# A nanobody against a tautomerase-like protein from Actinomycetes

The site on this tautomerase-like protein posed a problem of mixed chemistry. Its helices presented arginines alongside small hydrophobic residues, while aspartates and exposed loop backbone lay close by. A binder had to accommodate both signs of charge, supply hydrogen-bond partners and cover nonpolar patches, all within a short stretch of surface.

Target sequence: MPTITIDTPAPRPARRRAIAVRLTRWFADRGVDPAHVVIRFVDTGADTVFTGAVPVDALVRDADALPFASVTCCVGPDRDEWFRADLADEIAAALRVTEQTPFVHLEFRPTAPSLVYFARRGRLVRADQPGSPQKQGNQNR

Starting nanobody (VHH): QVQLQESGGGLVQAGGSLRLSCAVSGITVSDYFMYWYRQAPGKQRELVAIIATNGGTDYADSAKGRFTISRDNTKNTVYLQMDNLKPEDTAVYYCNALGPRRDYWGQGTQVTVSS

Predicted starting complex, target first:
């Protein structure tokens, strides 16, 4: 049940859509239901993210490059280091991180599916247990 | 065996309309995110439209206001209604079904829009 939160100066809507689709397909290829992939953009302005006591926006040198990104990845604790490394590479490619991008920070937060809740029929239910008897109806998808 | 079969492509004059169909067997279309993509010669394949499992839709900027994705669950078929066609819409159009470890593609249907 991955949640990827991307703190960066807001890309244009078409760009955000392209990134969200790319990352959703990446997870789907690895067995995740596309409906359970959450990609969130947080428009992050000047004087919001600091490294070395310097705002990261002050380090930007190339107006055409990704200026900076701070990324939080909530993924299952059973995912191994190979999965995390591959995901980090995919996120970097999706965001077009280059040598001109002065700051990128990515953090993994192991989050068990039992700790994730989704709305279903007006109630928040655990993501890892659709968990109803076989007579509940059509979901369990 | 899963099959996605596109149809409805062809030659049309600019300003015209076409309706593409994607007939699906082996899976239930409402269980999958269904997409239309297109690829013009020498270009990368690009997203055109999405219909989510719950029926919600989204469109690429180039398609908004002109194209409509829809789904008929009784016929297990996804459609792309394309109105006010332009020469730049000339491409092979592909139907795609996406689920966990499931990524099914049709063979594509050619759409050619003449001036």
């Amino acid at each position: 049940m991955p949640t990827i939160t991307i703190d960066t100066p807001a890309p244009r809507p078409a760009r955000r859509r392209a990134i969200a689709v790319r990352l959703t397909r990446w997870f789907a290829d690895r067995g995740v239901d596309p409906a359970h992939v959450v990609i969130r953009f947080v428009d992050t302005g000047a004087d919001t993210v600091f490294t070395g006591a310097v705002p990261v926006d002050a380090l930007v040198r190339d107006a055409d490059a990704l200026p900076f990104a701070s990324v939080t990845c909530c993924v299952g604790p059973d995912r191994d280091e190979w999965f995390r490394a591959d995901l980090a590479d995919e996120i970097a490619a999706a965001l077009r991180v280059t040598e001109q991008t002065p700051f990128v920070h990515l953090e993994f937060r192991p989050t068990a599916p039992s700790l994730v809740y989704f709305a279903r029929r007006g109630r928040l239910v655990r993501a890892d247990q659709p968990g109803s008897p076989q007579k509940q109806g059509n979901q369990n998808r | 065996q899963v099959q996605l079969q596109e149809s409805g492509g062809g030659l049309v004059q600019a300003g015209g309309s076409l309706r593409l169909s994607c007939a699906v067997s082996g899976i239930t279309v409402s269980d999958y995110f269904m997409y239309w993509y297109r690829q013009a010669p020498g270009k990368q394949r690009e997203l055109v439209a999405i219909i989510a499992t719950n029926g919600g839709t989204d469109y690429a900027d180039s398609a908004k206001g002109r194209f409509t994705i829809s789904r008929d669950n009784t016929k297990n078929t996804v459609y792309l209604q394309m109105d006010n066609l332009k020469p730049e819409d000339t491409a092979v159009y592909y139907c795609n079904a996406l689920g966990p470890r499931r990524d099914y593609w049709g063979q594509g249907t050619q759409v050619t829009v003449s001036s």

Residues are numbered sequentially along each chain, without an antibody numbering scheme. Nothing was measured in a laboratory: the structures were predicted, and every effect was judged from the computed interface.

In the starting model, the nanobody's L47, D58 and D61 gathered around the target's R17, with both aspartates forming salt bridges. F33 in CDR1 lay against target P34 and A35, and CDR3 ran from target R25 to P34. Each design was made from, and compared with, the best design so far, called the template.

## L98R

L98, in the nanobody's CDR3, rested against target R25, A28 and P34. With arginine in its place, predicted affinity fell sharply, and the mutation was dropped. The complex could no longer be modelled with confidence. Arginine is longer than leucine and would have brought a positive charge next to R25, so both shape and repulsion may have contributed.

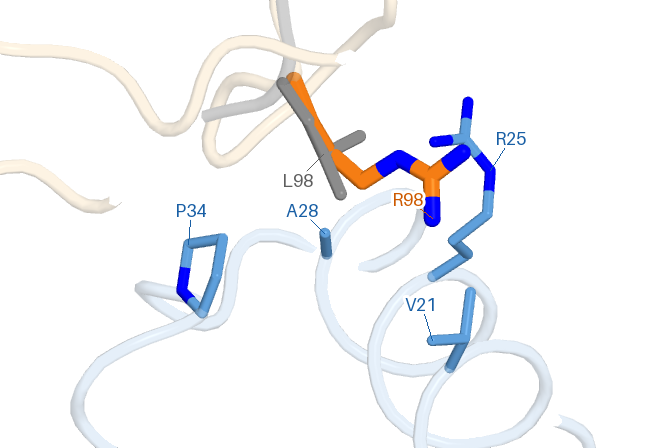
L98R laid onto the template's pose near target V21, R25, A28 and P34, with the old side chain gray, the new one orange and target residues blue. These views use one predicted model apiece and draw its polar contacts as dashes; the description keeps to bonds found in a majority of the models.

## P100Y and R101N

Both mutations lay in CDR3. P100 covered target G31, V32 and D33, while R101 touched R30 and G31 and hydrogen-bonded to the backbone of A28 and R30. The pair gave a much poorer predicted binder and was not kept. No reliable binding mode emerged. Exchanging a rigid proline for a bulky tyrosine could have reshaped the loop, although this design alone could not separate the two mutations.

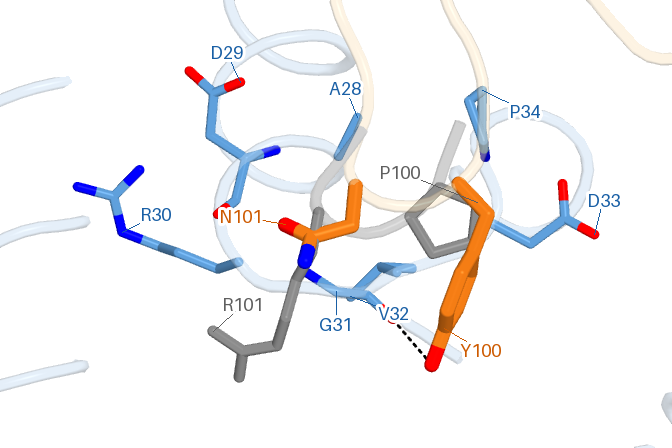
P100Y and R101N beside the target segment from A28 to P34.

## R101N and D103N

R101N was next combined with D103N. Binder R101 lay against target R30 and G31, and D103 formed a salt bridge with target R25 while sitting near the like-charged D29. This design ranked better and became the template.

N101 kept the backbone-to-backbone hydrogen bond with A28 and now bonded to the backbone of G31 instead of R30. N103 hydrogen-bonded to R25. Neutral amides plausibly suited this mixed surface because they preserved polar contacts without placing like charges together. Neither mutation could be credited alone, but the tolerance of N101 here cast suspicion on P100Y in the previous design.

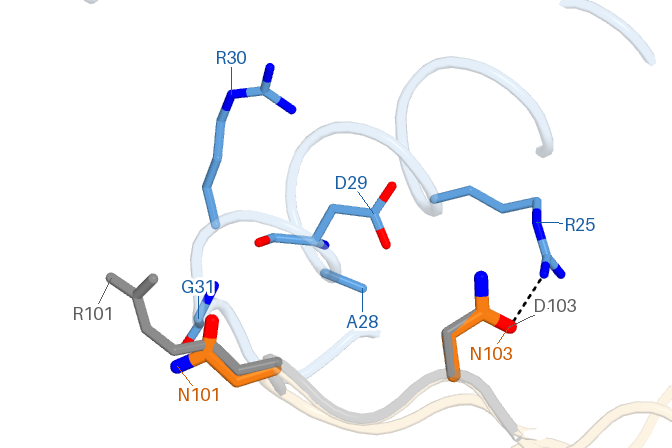
R101N and D103N with target R25, A28, D29, R30 and G31.

## G99L

G99 in CDR3 only grazed target A28 and P34. The calculation strongly disfavored leucine there, so glycine stayed. The variant found no convincing placement on the target. Light contact need not mean spare room, and glycine can also adopt backbone angles that are costly for other residues.

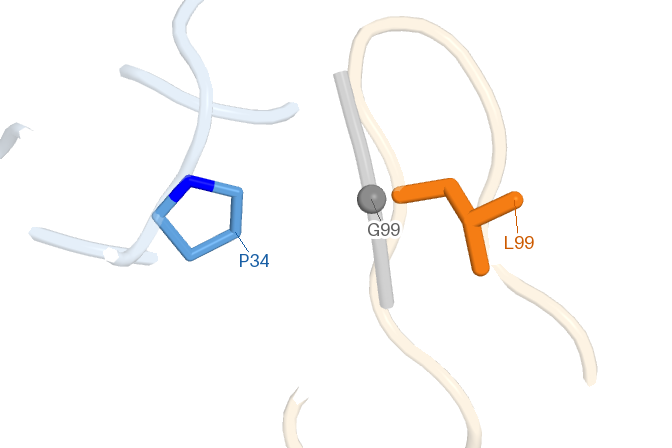
G99L next to target P34.

## G99F

The same glycine, at the edge of target A28 and P34, was changed to phenylalanine. The predicted effect was strongly negative, and the template stood. Again the docking was uncertain. A flat ring served no better than a branched chain, suggesting that the loop had trouble accepting a side chain at this point.

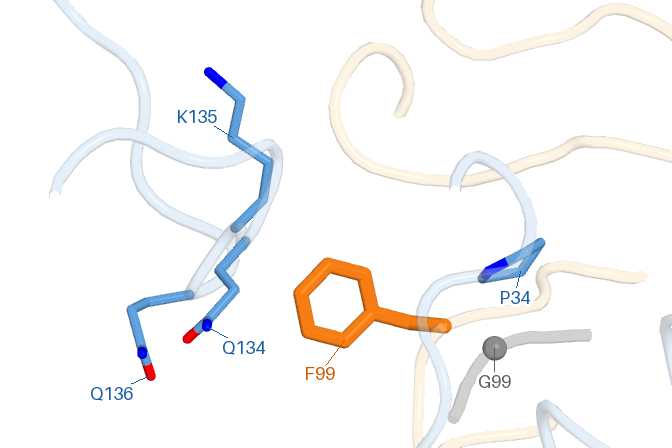
G99F with target P34, Q134, K135 and Q136.

## T53P and N103D

T53 in CDR2 brushed target A35, and N103 in CDR3 hydrogen-bonded to target R25. With proline and aspartate at these positions, the design ranked worse and was set aside.

P53 made no lasting contact. D103 recovered the salt bridge to R25, along with the unfavorable proximity to D29, and binder Y37 gained a hydrogen bond to R25. These additions may have been outweighed by charge repulsion, by proline's constraint on CDR2, or by both.

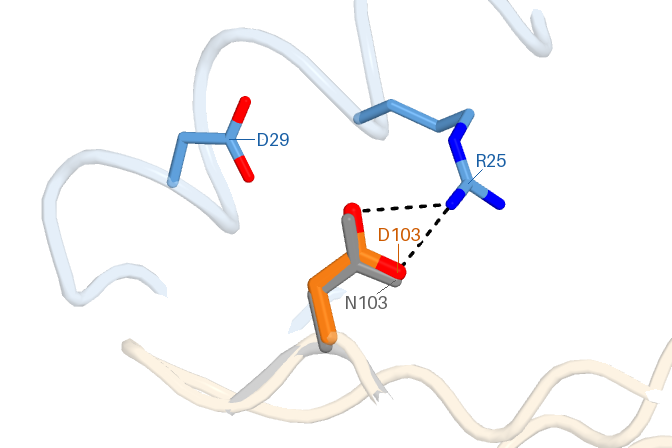
N103D with target R25 and D29.

## I50L

I50 in CDR2 made only glancing contact with target V21. Its isomer leucine gave a better predicted binder, and L50 entered the template. It touched V21 just as lightly, while binder L98 lost its packing against target P34, so the contacts did not explain the gain. Moving the side-chain branch may have eased the local fit.

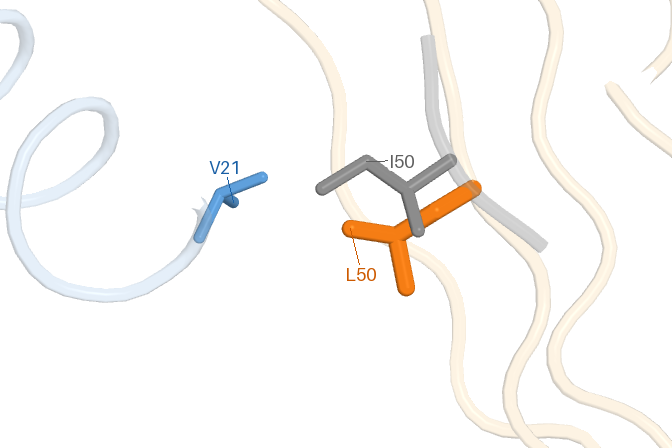
I50L beside target V21.

## Y59L and P100G

Y59 in CDR2 made a backbone hydrogen bond with target R17, and P100 in CDR3 lay against target G31 and D33. When both were replaced, predicted affinity dropped steeply, and neither mutation was retained. The model gave no dependable arrangement of the chains. Glycine would have removed both the packing surface and the stiffness of proline, though Y59L may have shared responsibility.

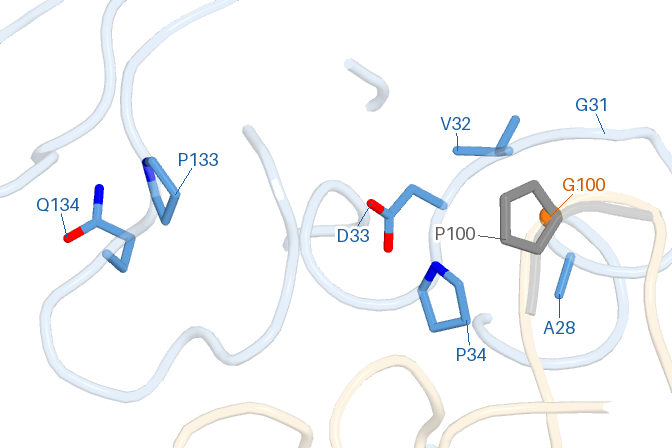
P100G with target A28, G31, V32, D33, P34, P133 and Q134.

## R102K

R102 in CDR3 had no persistent contact with the target. Changing it to lysine left the ranking essentially unchanged, and the template kept arginine. K102 was equally unengaged, although binder L98 regained its packing on target P34. A charge-preserving exchange outside the contact surface apparently mattered little.

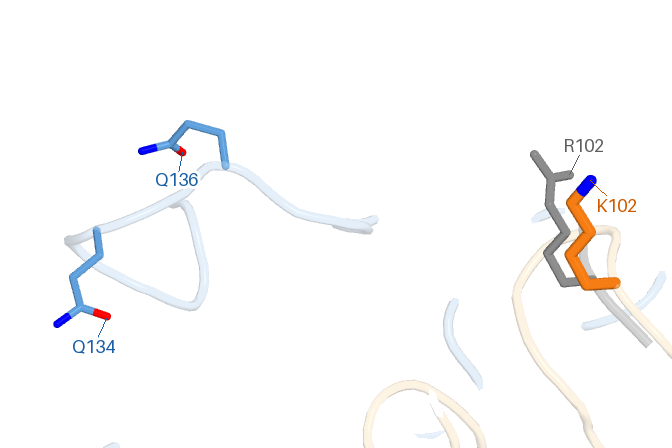
R102K with target Q134 and Q136.

## G99D and P100I

These mutations altered adjacent CDR3 residues: G99, which skimmed target A28 and P34, and P100, which met target G31 and D33. The design ranked far worse and was discarded. Its position on the target was unresolved. Isoleucine offered a nonpolar surface but lacked proline's ring, and aspartate added bulk and charge in place of glycine. Either could have disturbed the turn.

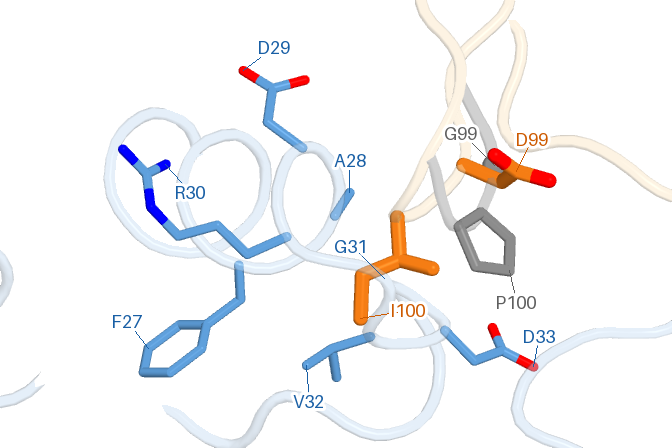
G99D and P100I laid onto the template's pose beside target F27 through D33.

## V29A and N54S

Neither V29 in the nanobody's CDR1 nor N54 in its CDR2 touched the target consistently. Shortening both side chains was favored by the calculation, and the pair was carried forward. A29 and S54 also remained out of steady contact, leaving no direct explanation. An indirect effect on loop shape was possible, from either mutation or both.

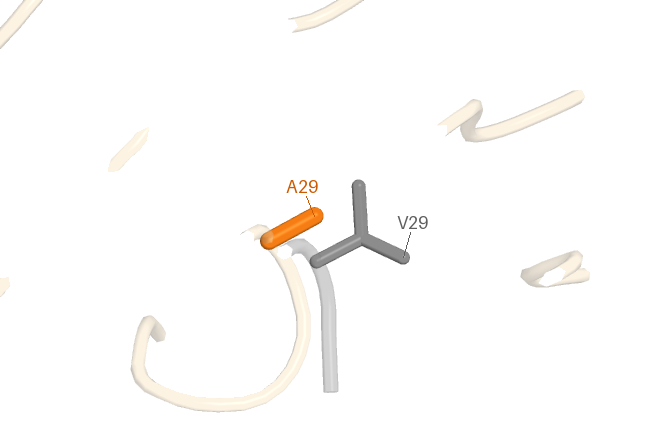
V29A in the nanobody, with no target residue close enough to be drawn.

## Y59T and G99T

Threonine replaced both Y59 in CDR2, with its backbone hydrogen bond to target R17, and G99 in CDR3, which lightly met target A28 and P34. The result was a far poorer predicted binder, and the template was unchanged. No trustworthy complex was obtained. Given the single mutations at position 99, losing glycine may have been enough, since even threonine adds a branch next to the backbone.

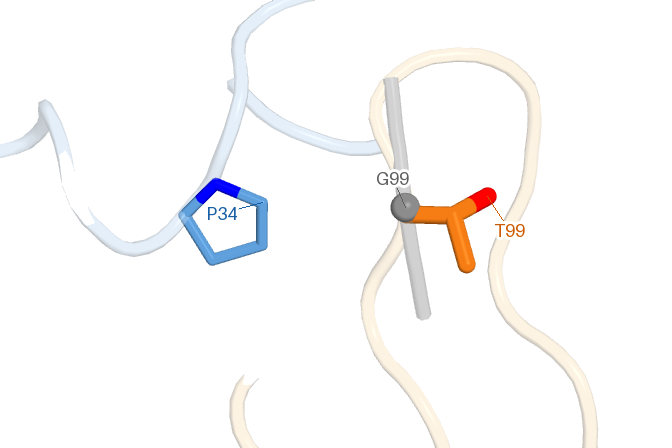
G99T near target P34.

## L50T and Y59L

Within CDR2, L50 grazed target V21 and Y59 made its backbone hydrogen bond with target R17. The predicted effect of mutating both was large and negative, so both original residues stayed.

T50 lost steady contact, whereas L59 preserved the backbone bond. Elsewhere, binder D58 stopped packing on R17 and N101 on G31, while Y37 gained a hydrogen bond to R25 and L98 packed on P34. This scattered response suggested a shift of the whole interface, perhaps from placing a small polar residue opposite V21 or from losing the tyrosine ring.

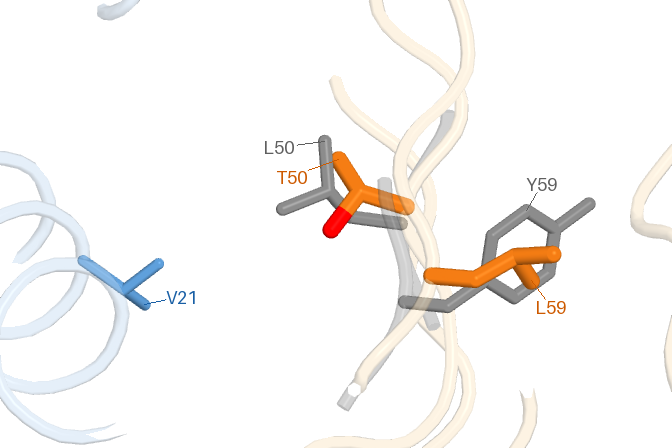
L50T and Y59L with target V21.

## T53P and N103D on the updated template

This pair was applied again, now with A29, L50 and S54 present. Binder T53 lightly touched target A35 and Q134, and N103 still hydrogen-bonded to target R25. This time predicted affinity fell by a wide margin, and the pair was rejected.

P53 lost steady contact, D103 again bridged to R25 while lying near D29, and binder L98 gained packing on P34. The recurring pattern fitted a cost for negative charge at position 103, but the proline remained an equally possible cause.

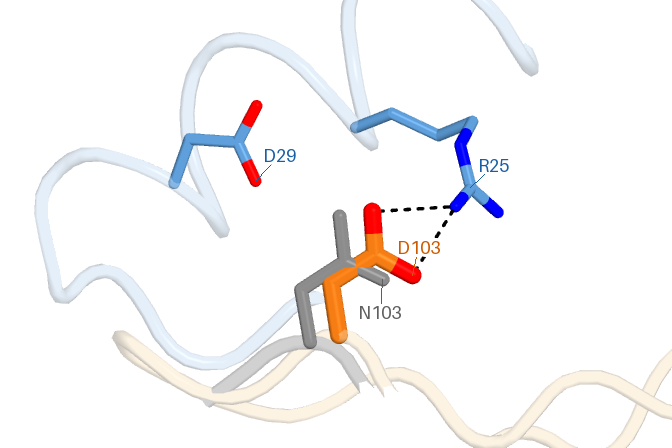
N103D on the updated template, with target R25 and D29.

## Y35F and L98T

The nanobody's Y35 in CDR1 made marginal contact with target V21 and R25, and L98 in CDR3 pressed against target R25 and A28. The calculation heavily disfavored the double mutation, which went no further.

F35 kept the same light contacts. T98 traded leucine's packing for a hydrogen bond to R25, and binder N101 no longer packed on G31. The new bond probably could not repay the lost nonpolar contact, although removal of the Y35 hydroxyl may also have mattered.

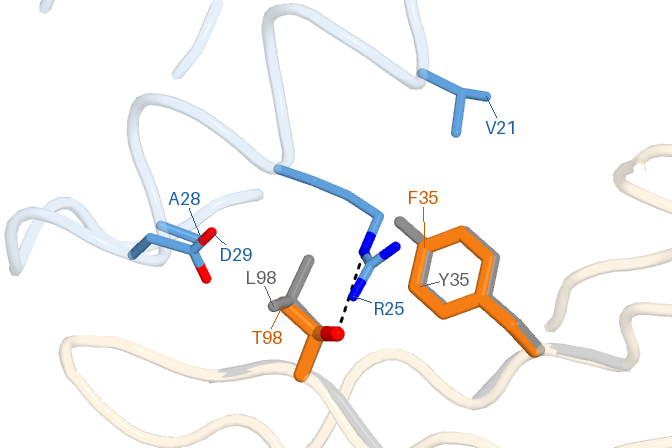
Y35F and L98T with target V21, R25, A28 and D29.

## L98F

Phenylalanine replaced binder L98 where it lay against target R25 and A28. This design ranked much worse, and leucine was kept. The model could not place the variant confidently. Hydrophobicity alone was evidently insufficient, perhaps because a broad, rigid ring could not fit where leucine did.

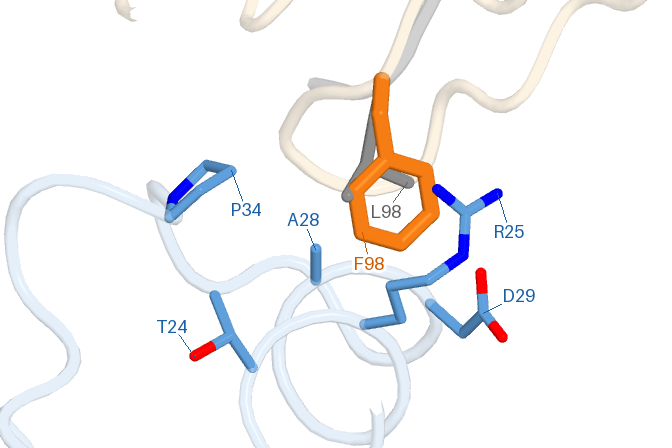
L98F with target T24, R25, A28, D29 and P34.

## G99M and N103Y

In CDR3, G99 lay just within reach of target A28 and P34, and N103 hydrogen-bonded to target R25. Methionine and tyrosine at these positions had a strongly negative predicted effect and were not adopted. There was no well-defined complex to inspect. Methionine, despite its flexibility, fitted the pattern of other glycine replacements, so little could be concluded about Y103.

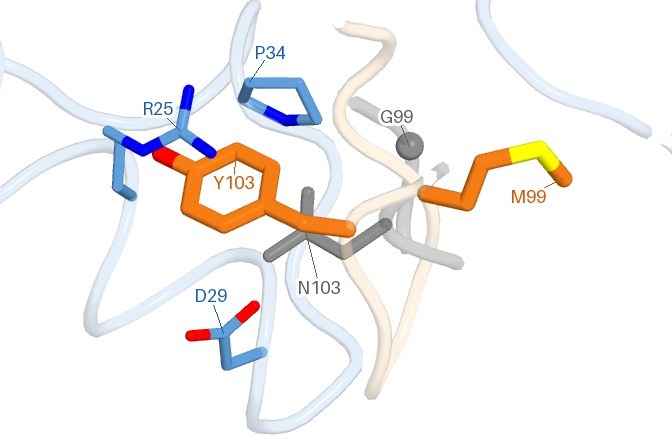
G99M and N103Y laid onto the template's pose near target R25, D29 and P34.

## L98Y

Binder L98, nestled against target R25 and A28, was changed to tyrosine. The variant was a much poorer predicted binder, leaving the template in place. Its binding mode was uncertain. Together with the arginine, threonine and phenylalanine designs, this suggested a preference for a nonpolar side chain of leucine's size and shape.

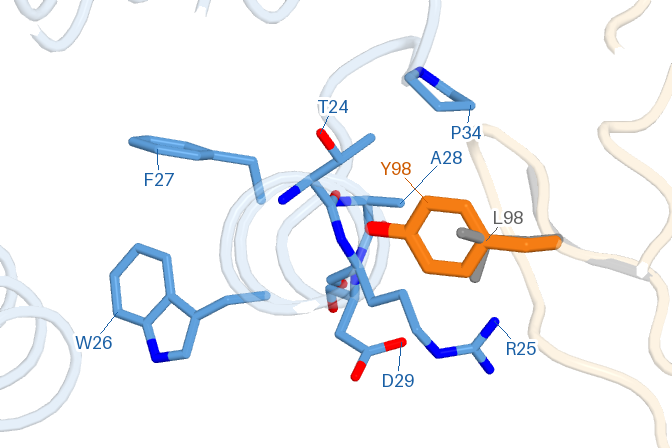
L98Y with target T24 through D29 and P34.

## The resulting nanobody

The best design carried V29A, I50L, N54S, R101N and D103N. It ranked far better than the starting nanobody, although its predicted interface was only moderately confident.

Final sequence: QVQLQESGGGLVQAGGSLRLSCAVSGITASDYFMYWYRQAPGKQRELVALIATSGGTDYADSAKGRFTISRDNTKNTVYLQMDNLKPEDTAVYYCNALGPNRNYWGQGTQVTVSS

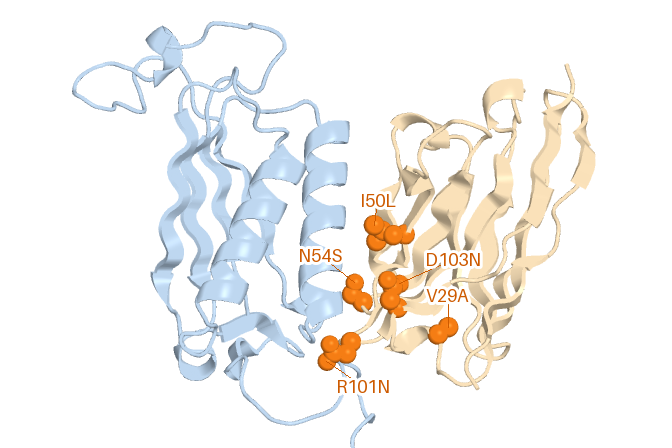
The final complex, with the target pale blue, the nanobody pale orange and side chains that differ from the start as orange spheres.

## What the predictions favored at this site

Two target arginines anchored the modelled interface. R17 formed salt bridges with binder D58 and D61, packed against L47 and D58, and made a backbone hydrogen bond with Y59. Binder K64 placed a like charge nearby, but was never varied. Target R25 had neutral partners, with hydrogen bonds from binder N96 and N103 and packing from Y37 and L98. Binder F33, also never varied, covered target P34 and A35.

The clearest preferences lay in CDR3. The predictions favored leucine at 98, against target R25 and A28, and glycine at 99. They also supported proline at 100, over target G31 to D33, though it was only replaced alongside other mutations. Asparagines at 101 and 103 were favored as a pair, supplying hydrogen bonds without charge near target R30 and D29. Outside CDR3, leucine was preferred at 50, opposite target V21, and A29 with S54 helped for reasons the contacts did not reveal.

The calculations argued against aromatic or positively charged side chains at 98, any of the tested side chains at 99, and proline at 53 combined with aspartate at 103. Overall, they favored acidic partners for R17, neutral polar and nonpolar partners for R25, and an intact leucine-glycine-proline segment where the target's helix gave way to its loop.